Mutating a minibinder against a Chlorogloeopsis fritschii protein

Our target was the REase associating with pPIWI RE domain-containing protein from Chlorogloeopsis fritschii.

Target sequence: MCSPWTPPENAKEIYRVNHGAAMYIVRPGLAELWLFDELIKLGLQPQLRPGDDAYDLRIEVAGKVLAIDVKDARSAKQLARRLNTDTIPSEPAWDEAYFVLPPWRDSQHYRHVLQVNLKPNVPVLWATELLTRIKGDIAK

Starting minibinder: SEIEEQLKELERFRKKFPEVSARFFSLAITLLKRGNEEQFKKVAKIVIKHLREVEKEEKKLKSQ

Predicted starting complex, target first:
């Protein structure tokens, strides 16, 4: 099945048919661990929830420190509302900060709804975009 | 100890949800073997909280 992952309204059916995959991929809270593990697999040394859990991940790559807050939400509109007033704390210090969305939320519809409801300059990346950038940085 | 209690709970979930648990159990054990107890505790707390929620949701689905 190569269709876009999970419309929210049939999560129960996906859970029953593909129990392990649904729990592994679509459950909140695991998105940050999924990304943490992916960064470790790339050979990086990510910090999980640094400081007093100020944000989800801190990594150093290509001479820059990135702060990452992973956001896994069913509703793109509600997510945009939260992100429009949300900030990533300045400590522990970082050079760039992003709200990062997991790949199982990545669909044309979700992107469109998010884009039309986000204020300008909200720093959002999809996890695939982040990982592609990081792989390019490591290869240099 | 907190680590011993976390390991016990992680092992319970590895038996109950083996396919979904394997990746994060492996991640947690790798951190512990490298001596990174602080990161292990954070990973374990996240995994255990999440899998307890999954356990509750599974129970609700079976009762429908």
């Amino acid at each position: 099945m190569c269709s876009p992952w999970t419309p929210p309204e049939n999560a129960k059916e996906i859970y029953r048919v593909n129990h392990g995959a649904a729990m592994y991929i679509v459950r909140p809270g695991l998105a940050e661990l999924w990304l943490f593990d992916e960064l470790i697999k790339l050979g990086l040394q990510p910090q999980l929830r640094p400081g007093d859990d100020a944000y989800d991940l801190r990594i150093e790559v290509a001479g820059k420190v990135l702060a990452i807050d992973v956001k896994d939400a069913r509703s793109a509109k509600q997510l945009a509302r939260r992100l429009n007033t949300d900030t990533i704390p300045s400590e522990p210090a970082w050079d760039e900060a992003y709200f990062v969305l997991p790949p199982w939320r990545d669909s044309q519809h979700y992107r469109h709804v998010l884009q039309v409801n986000l204020k300008p300059n909200v720093p959002v990346l999809w996890a695939t975009e982040l990982l592609t950038r990081i792989k390019g940085d490591i290869a240099k | 100890s907190e680590i011993e209690e976390q390991l016990k709970e992680l092992e319970r979930f590895r038996k109950k949800f083996p396919e979904v648990s394997a990746r994060f159990f492996s991640l947690a054990i790798t951190l512990l073997k490298r001596g990174n107890e602080e990161q292990f505790k954070k990973v374990a707390k996240i995994v255990i909280k999440h899998l307890r929620e999954v356990e509750k949701e599974e129970k609700k689905l079976k009762s429908q």

All structures and binding effects here were computed rather than measured, and experiments might show something different.

Mutant 1. We began with His50Glu, in the binder's third helix, where the histidine lay against target Arg27 and Leu30. The model predicted improved binding, and this became the working design. The pose shifted, and the glutamate kept both neighbors while adding a salt bridge to Arg27 and a hydrogen bond to the backbone of target Gly29. Binder Ile46 also reached Gly29. A carboxylate can both pair with arginine and accept a backbone hydrogen bond, which probably explained the gain.

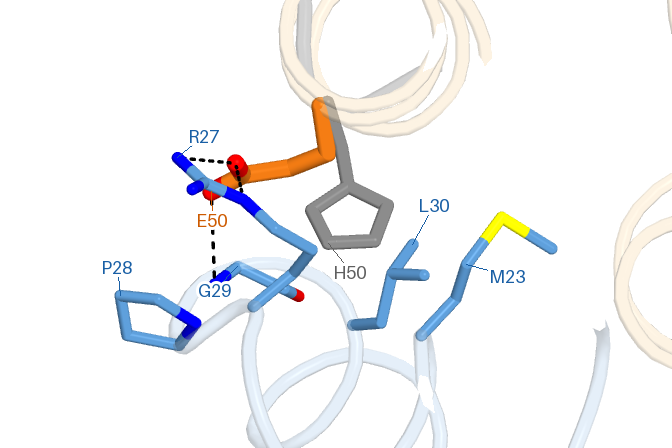
His50Glu near target Arg27, Gly29 and Leu30, with the old side chain gray, the new one orange and target residues blue. Dashes in these pictures mark polar contacts in a single prediction; only those that persist from model to model count as bonds in the text.

Mutant 2. Next came Arg23Tyr, in the second helix. The arginine formed salt bridges with target Asp37 and Glu38, although it also sat near the positive Lys41. The predicted association was strongly disfavored relative to the working design. Tyrosine touched target Trp5 and Trp34 and hydrogen-bonded to Asp37, but both salt bridges were gone. A neutral ring was apparently a poor substitute for a positive charge beside two acids.

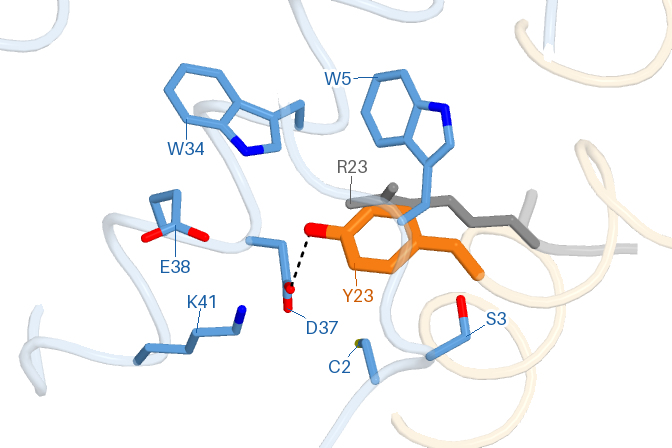
Arg23Tyr with target Trp5, Trp34, Asp37, Glu38 and Lys41.

Mutant 3. One position along, Phe24His replaced a ring that rested on target Leu30, Leu33 and Trp34. The computed verdict was a loss. Histidine held on to the leucines but no longer reached Trp34. Being smaller and more polar, it probably covered this hydrophobic patch less well.

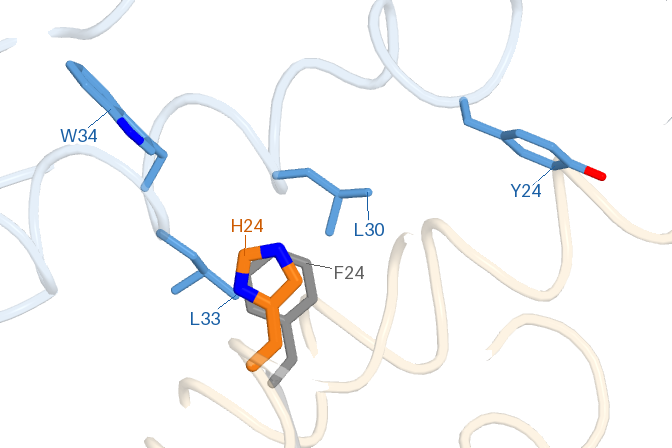
Phe24His with target Leu30, Leu33 and Trp34.

Mutant 4. Phe24Lys replaced the same ring on those leucines and Trp34. Here the binder ended up binding far worse in the prediction. Lysine only grazed target Leu30, and neighboring binder Arg23 lost its salt bridge to target Glu38. A flexible, charged chain seemed unable to stand in for a broad aromatic face.

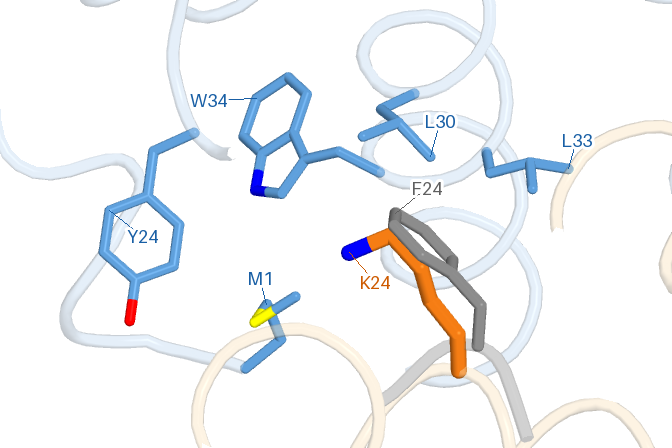
Phe24Lys with target Leu30, Leu33 and Trp34.

Mutant 5. Arg23Ala and Glu50Asp came together, changing the arginine that paired with target Asp37 and Glu38 and the glutamate that engaged Arg27 and Gly29. The predicted binding call was a large loss. Alanine merely brushed target Tyr24. Aspartate still touched Arg27 but, one carbon shorter, made neither the salt bridge nor the backbone hydrogen bond. With both sites disrupted, we could not divide the blame.

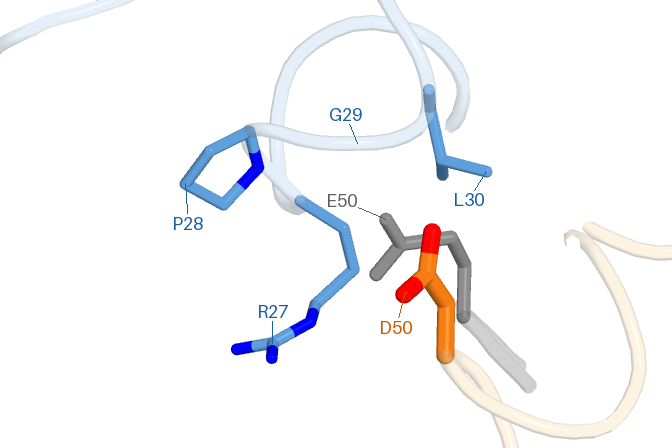
Glu50Asp with target Arg27, Pro28, Gly29 and Leu30.

Mutant 6. Glu58Phe lay late in the third helix, where the glutamate had only faint contact with target His19. With this mutation, the binder was expected to bind about equally well, and the working design stayed. The ring settled against His19, while binder Leu31 lost touch with target Phe36. An extra contact at this edge seemed to bring no net benefit.

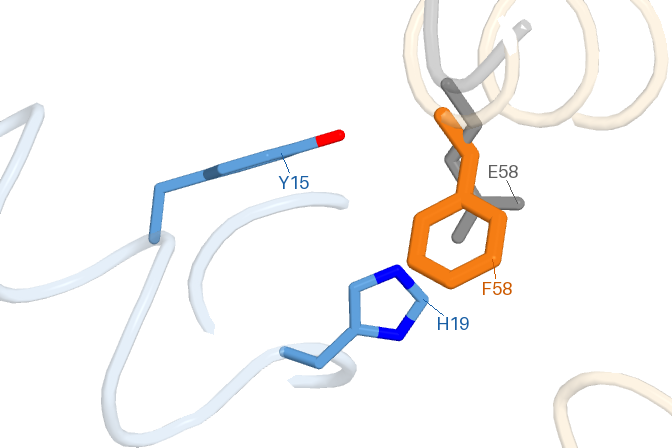
Arg-free view aside, Glu58Phe is shown with target Tyr15 and His19.

Mutant 7. Arg23Trp again changed the partner of target Asp37 and Glu38. The model predicted severely impaired binding. Tryptophan leaned on target Trp34 and engaged neither acid. As with tyrosine, aromatic contact apparently could not repay the lost charge pairing.

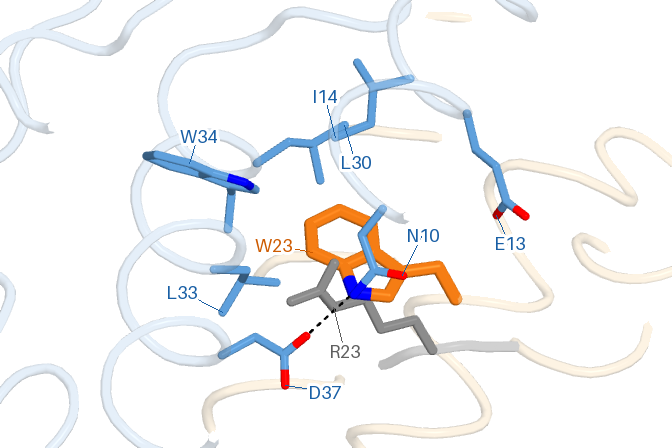
Arg23Trp with target Leu30, Leu33, Trp34 and Asp37.

Mutant 8. Ile46Leu exchanged one isomer for another in the third helix, at a residue nestled among target Gly29, Leu33, Leu48 and Arg49. The modelled association was much less favorable than the working design's. Leucine kept Leu33 and Leu48 and picked up Glu32, but lost Gly29 and Arg49. Since the two side chains are similarly hydrophobic, the likely issue was shape: isoleucine branches closer to the backbone.

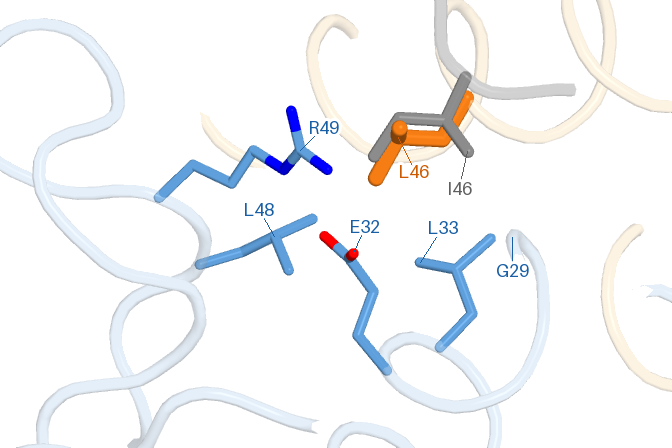
Ile46Leu with target Gly29, Glu32, Leu33, Leu48 and Arg49.

Mutant 9. We then had Val20Lys with Glu50Lys. The valine, in the second helix, touched target Tyr24, and the glutamate held Arg27 and Gly29. The predicted verdict was a loss. In a shifted pose, both lysines contacted target Val26, and Lys50 hydrogen-bonded to the backbone of target Ile25, but the salt bridge had vanished. Reversing the charge beside Arg27 was a plausible cause, though neither mutation was tested alone.

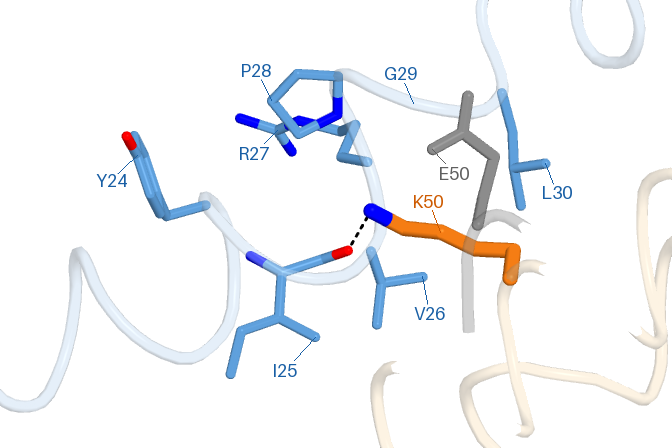
Glu50Lys with target Ile25, Val26, Arg27, Gly29 and Leu30.

Mutant 10. Val20Ala and Phe24Tyr changed the valine against target Tyr24 and the ring on target Leu30, Leu33 and Trp34. The binder came out binding better in the model, so both mutations joined Glu50 in the working design. The new tyrosine kept all three hydrophobic contacts and added hydrogen bonds to the backbone of Leu30 and Trp34. Binder Ala20 and Val54 now rested on target Ile25. Keeping the ring while adding a hydroxyl may have helped, but the credit belonged to the pair.

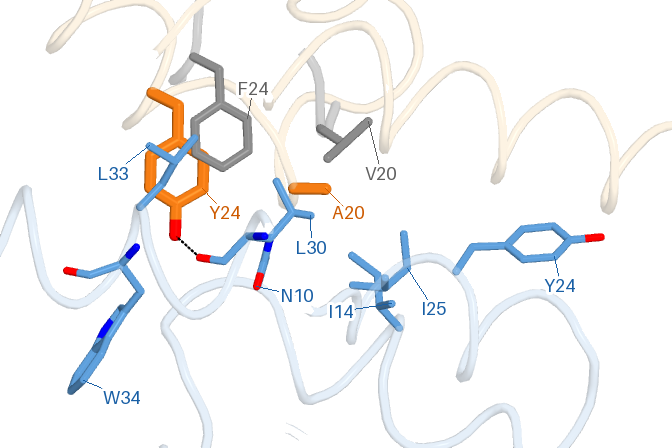
Phe24Tyr and Val20Ala with target Tyr24, Ile25, Leu30, Leu33 and Trp34.

Mutant 11. Arg23Tyr returned alongside Gln39Asn. The arginine bridged target Asp37 and Glu38, while the glutamine, in the third helix, lay against target Leu48 and hydrogen-bonded to its backbone. The computed call was a large loss. The pose moved, Tyr23 hydrogen-bonded to Asp37, and Asn39 touched target Phe36 instead of Leu48. Binder Tyr24 also let go of target Trp34, so the damage probably extended beyond the mutated sites.

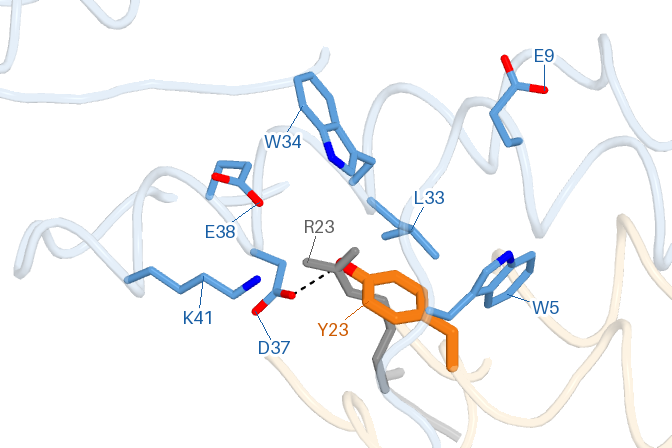
Arg23Tyr with target Trp5, Trp34, Asp37 and Glu38.

Mutant 12. Gln39Asn with Val43Ala shortened both the glutamine at target Leu48 and a valine seated on target Leu33 and Phe36. With these mutations, the binder was expected to bind worse. In a shifted pose, asparagine hydrogen-bonded to the backbone of target Pro46 and Leu48, but alanine hardly reached the surface. Binder Ala20 lost target Ile25, and binder Tyr24 lost Trp34. Poorer packing may have outweighed the extra hydrogen bond.

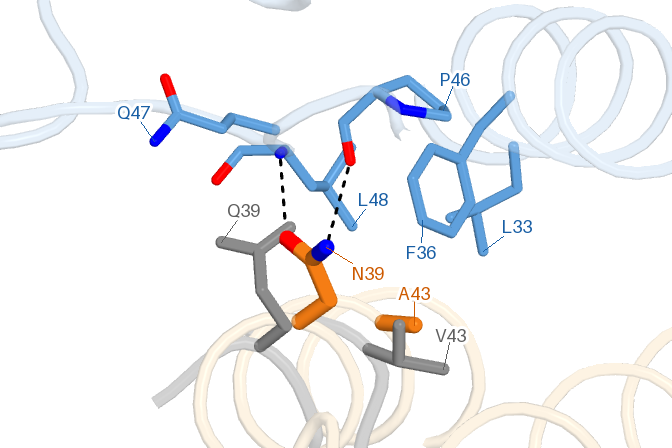
Gln39Asn and Val43Ala with target Leu33, Phe36, Pro46 and Leu48.

Mutant 13. Gln39Asn alone changed only the residue bonded to the backbone of target Leu48. The model returned impaired binding. Asparagine just skimmed target Phe36, Pro46 and Leu48, and binder Lys42 lost its salt bridge to target Asp53. Glutamine's extra carbon probably let it reach this loop without disturbing other contacts. This also left the cost of Val43Ala unsettled, since the loss appeared without it.

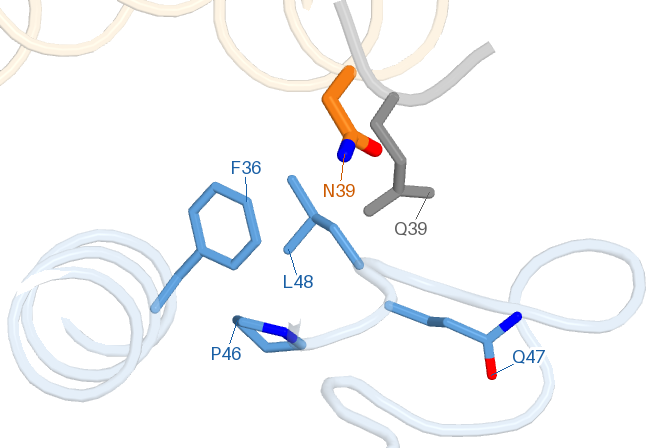
Gln39Asn with target Phe36, Pro46, Gln47 and Leu48.

Mutant 14. Arg23Tyr was paired with Leu51Phe. The arginine held its two target acids, and the leucine, in the third helix, only grazed target Leu30. The predicted association was disfavored relative to the working design. The pose shifted, Tyr23 hydrogen-bonded to Asp37 with no salt bridge, and Phe51 made only glancing contact with target Ile25 and Leu30. The drop was milder than in the earlier Arg23Tyr mutants, for reasons the contacts did not reveal.

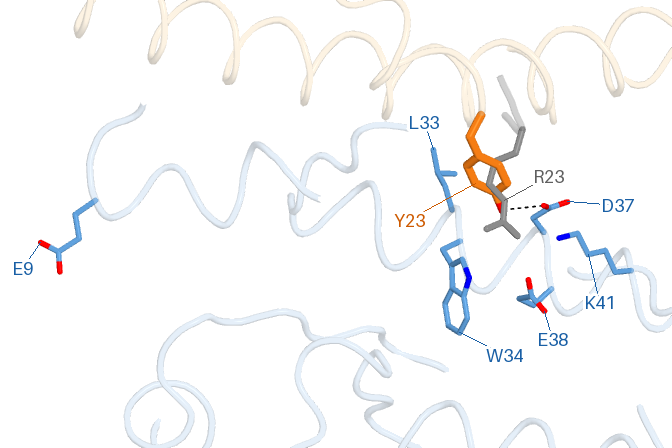
Arg23Tyr with target Leu33, Trp34, Asp37 and Glu38.

Mutant 15. Arg23Asn came with Glu57Asp. The arginine paired with target Asp37 and Glu38, whereas the glutamate, late in the third helix, had no lasting contact. The modelled verdict was a heavy loss. Asparagine hydrogen-bonded to target Asn10 instead of the acids, and Asp57 scarcely met target Arg27. The missing salt bridges were the likelier cause, although this pair could not prove it.

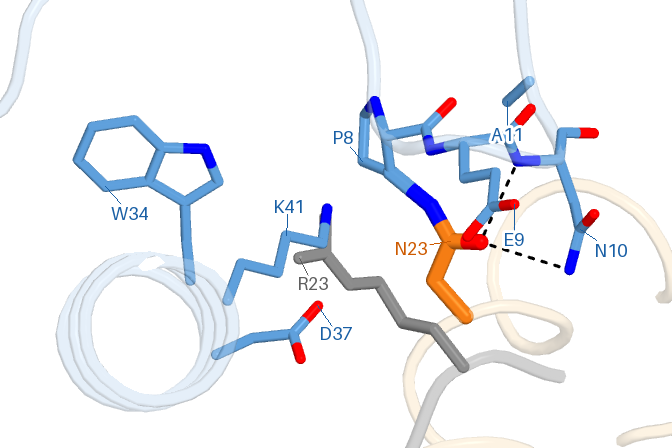
Arg23Asn with target Asn10, Trp34 and Asp37.

Mutant 16. Arg23Tyr with Glu58Val changed that same salt-bridging arginine and a glutamate that by now made no consistent contact. The binder was predicted to end up binding far worse. Valine stayed clear of the target. Tyr23 touched target Trp34 and hydrogen-bonded to Asp37, while binder Tyr24 lost Trp34. The result again suggested that a hydrogen bond could not replace arginine's charge pairing.

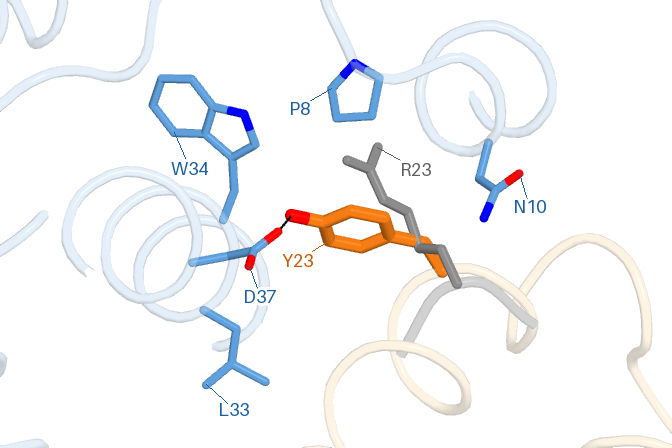
Arg23Tyr with target Leu33, Trp34 and Asp37, the old binder laid onto the new pose.

Mutant 17. Lys45Arg changed a third-helix residue with no stable hold on the target. The predicted binding call was essentially no change, and we kept the lysine. Arginine found no steady partner either, as one might expect when swapping positive side chains outside the interface.

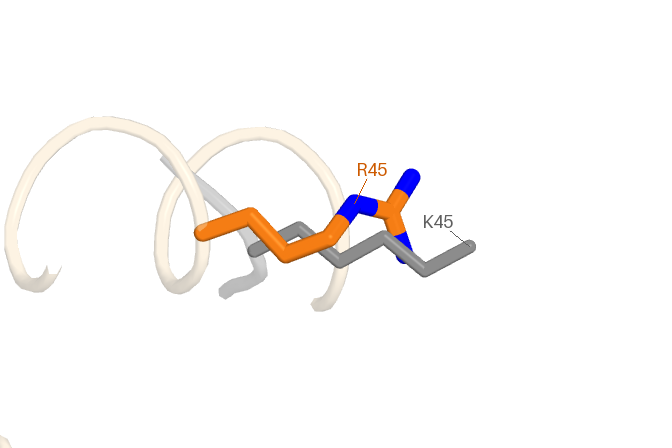
Lys45Arg, with no target residue close enough to be drawn.

The best design overall was mutant 10, carrying Val20Ala, Phe24Tyr and His50Glu. It was predicted to bind far better than the starting design, and its interface was modelled with confidence.

Final sequence: SEIEEQLKELERFRKKFPEASARYFSLAITLLKRGNEEQFKKVAKIVIKELREVEKEEKKLKSQ

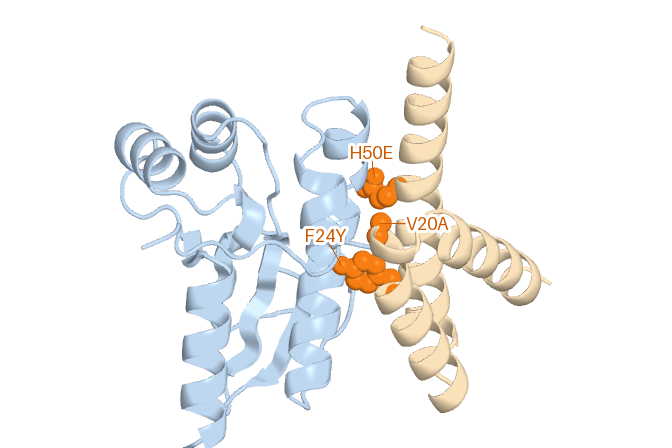
The final complex, with the target pale blue, the binder pale orange and the side chains that differ from the start as orange spheres.

So what did this target want? The predictions favored a hydrophobic center with charged partners on either side. In the center, binder position 24 did best with a large aromatic ring over target Leu30, Leu33 and Trp34. Tyrosine there, together with Ala20 against target Ile25, was the preferred combination. Position 46 favored isoleucine's particular shape. Binder Leu27 and Val43 added contacts with target Phe36, though neither was tested alone.

On the flanks, the predictions favored arginine at position 23, facing target Asp37 and Glu38, and glutamate at position 50, reaching target Arg27 and the Gly29 backbone. Glutamine was preferred at position 39, against the target's Leu48 loop, where the unmutated binder Lys42 also paired with target Asp53. Single changes at positions 45 and 58 made little predicted difference.

The predictions argued against removing the charge at position 23, putting histidine or lysine at 24, shortening Gln39 or swapping Ile46 for leucine. Shortening or reversing the charge of Glu50 also looked unfavorable, although both changes were seen only alongside another mutation.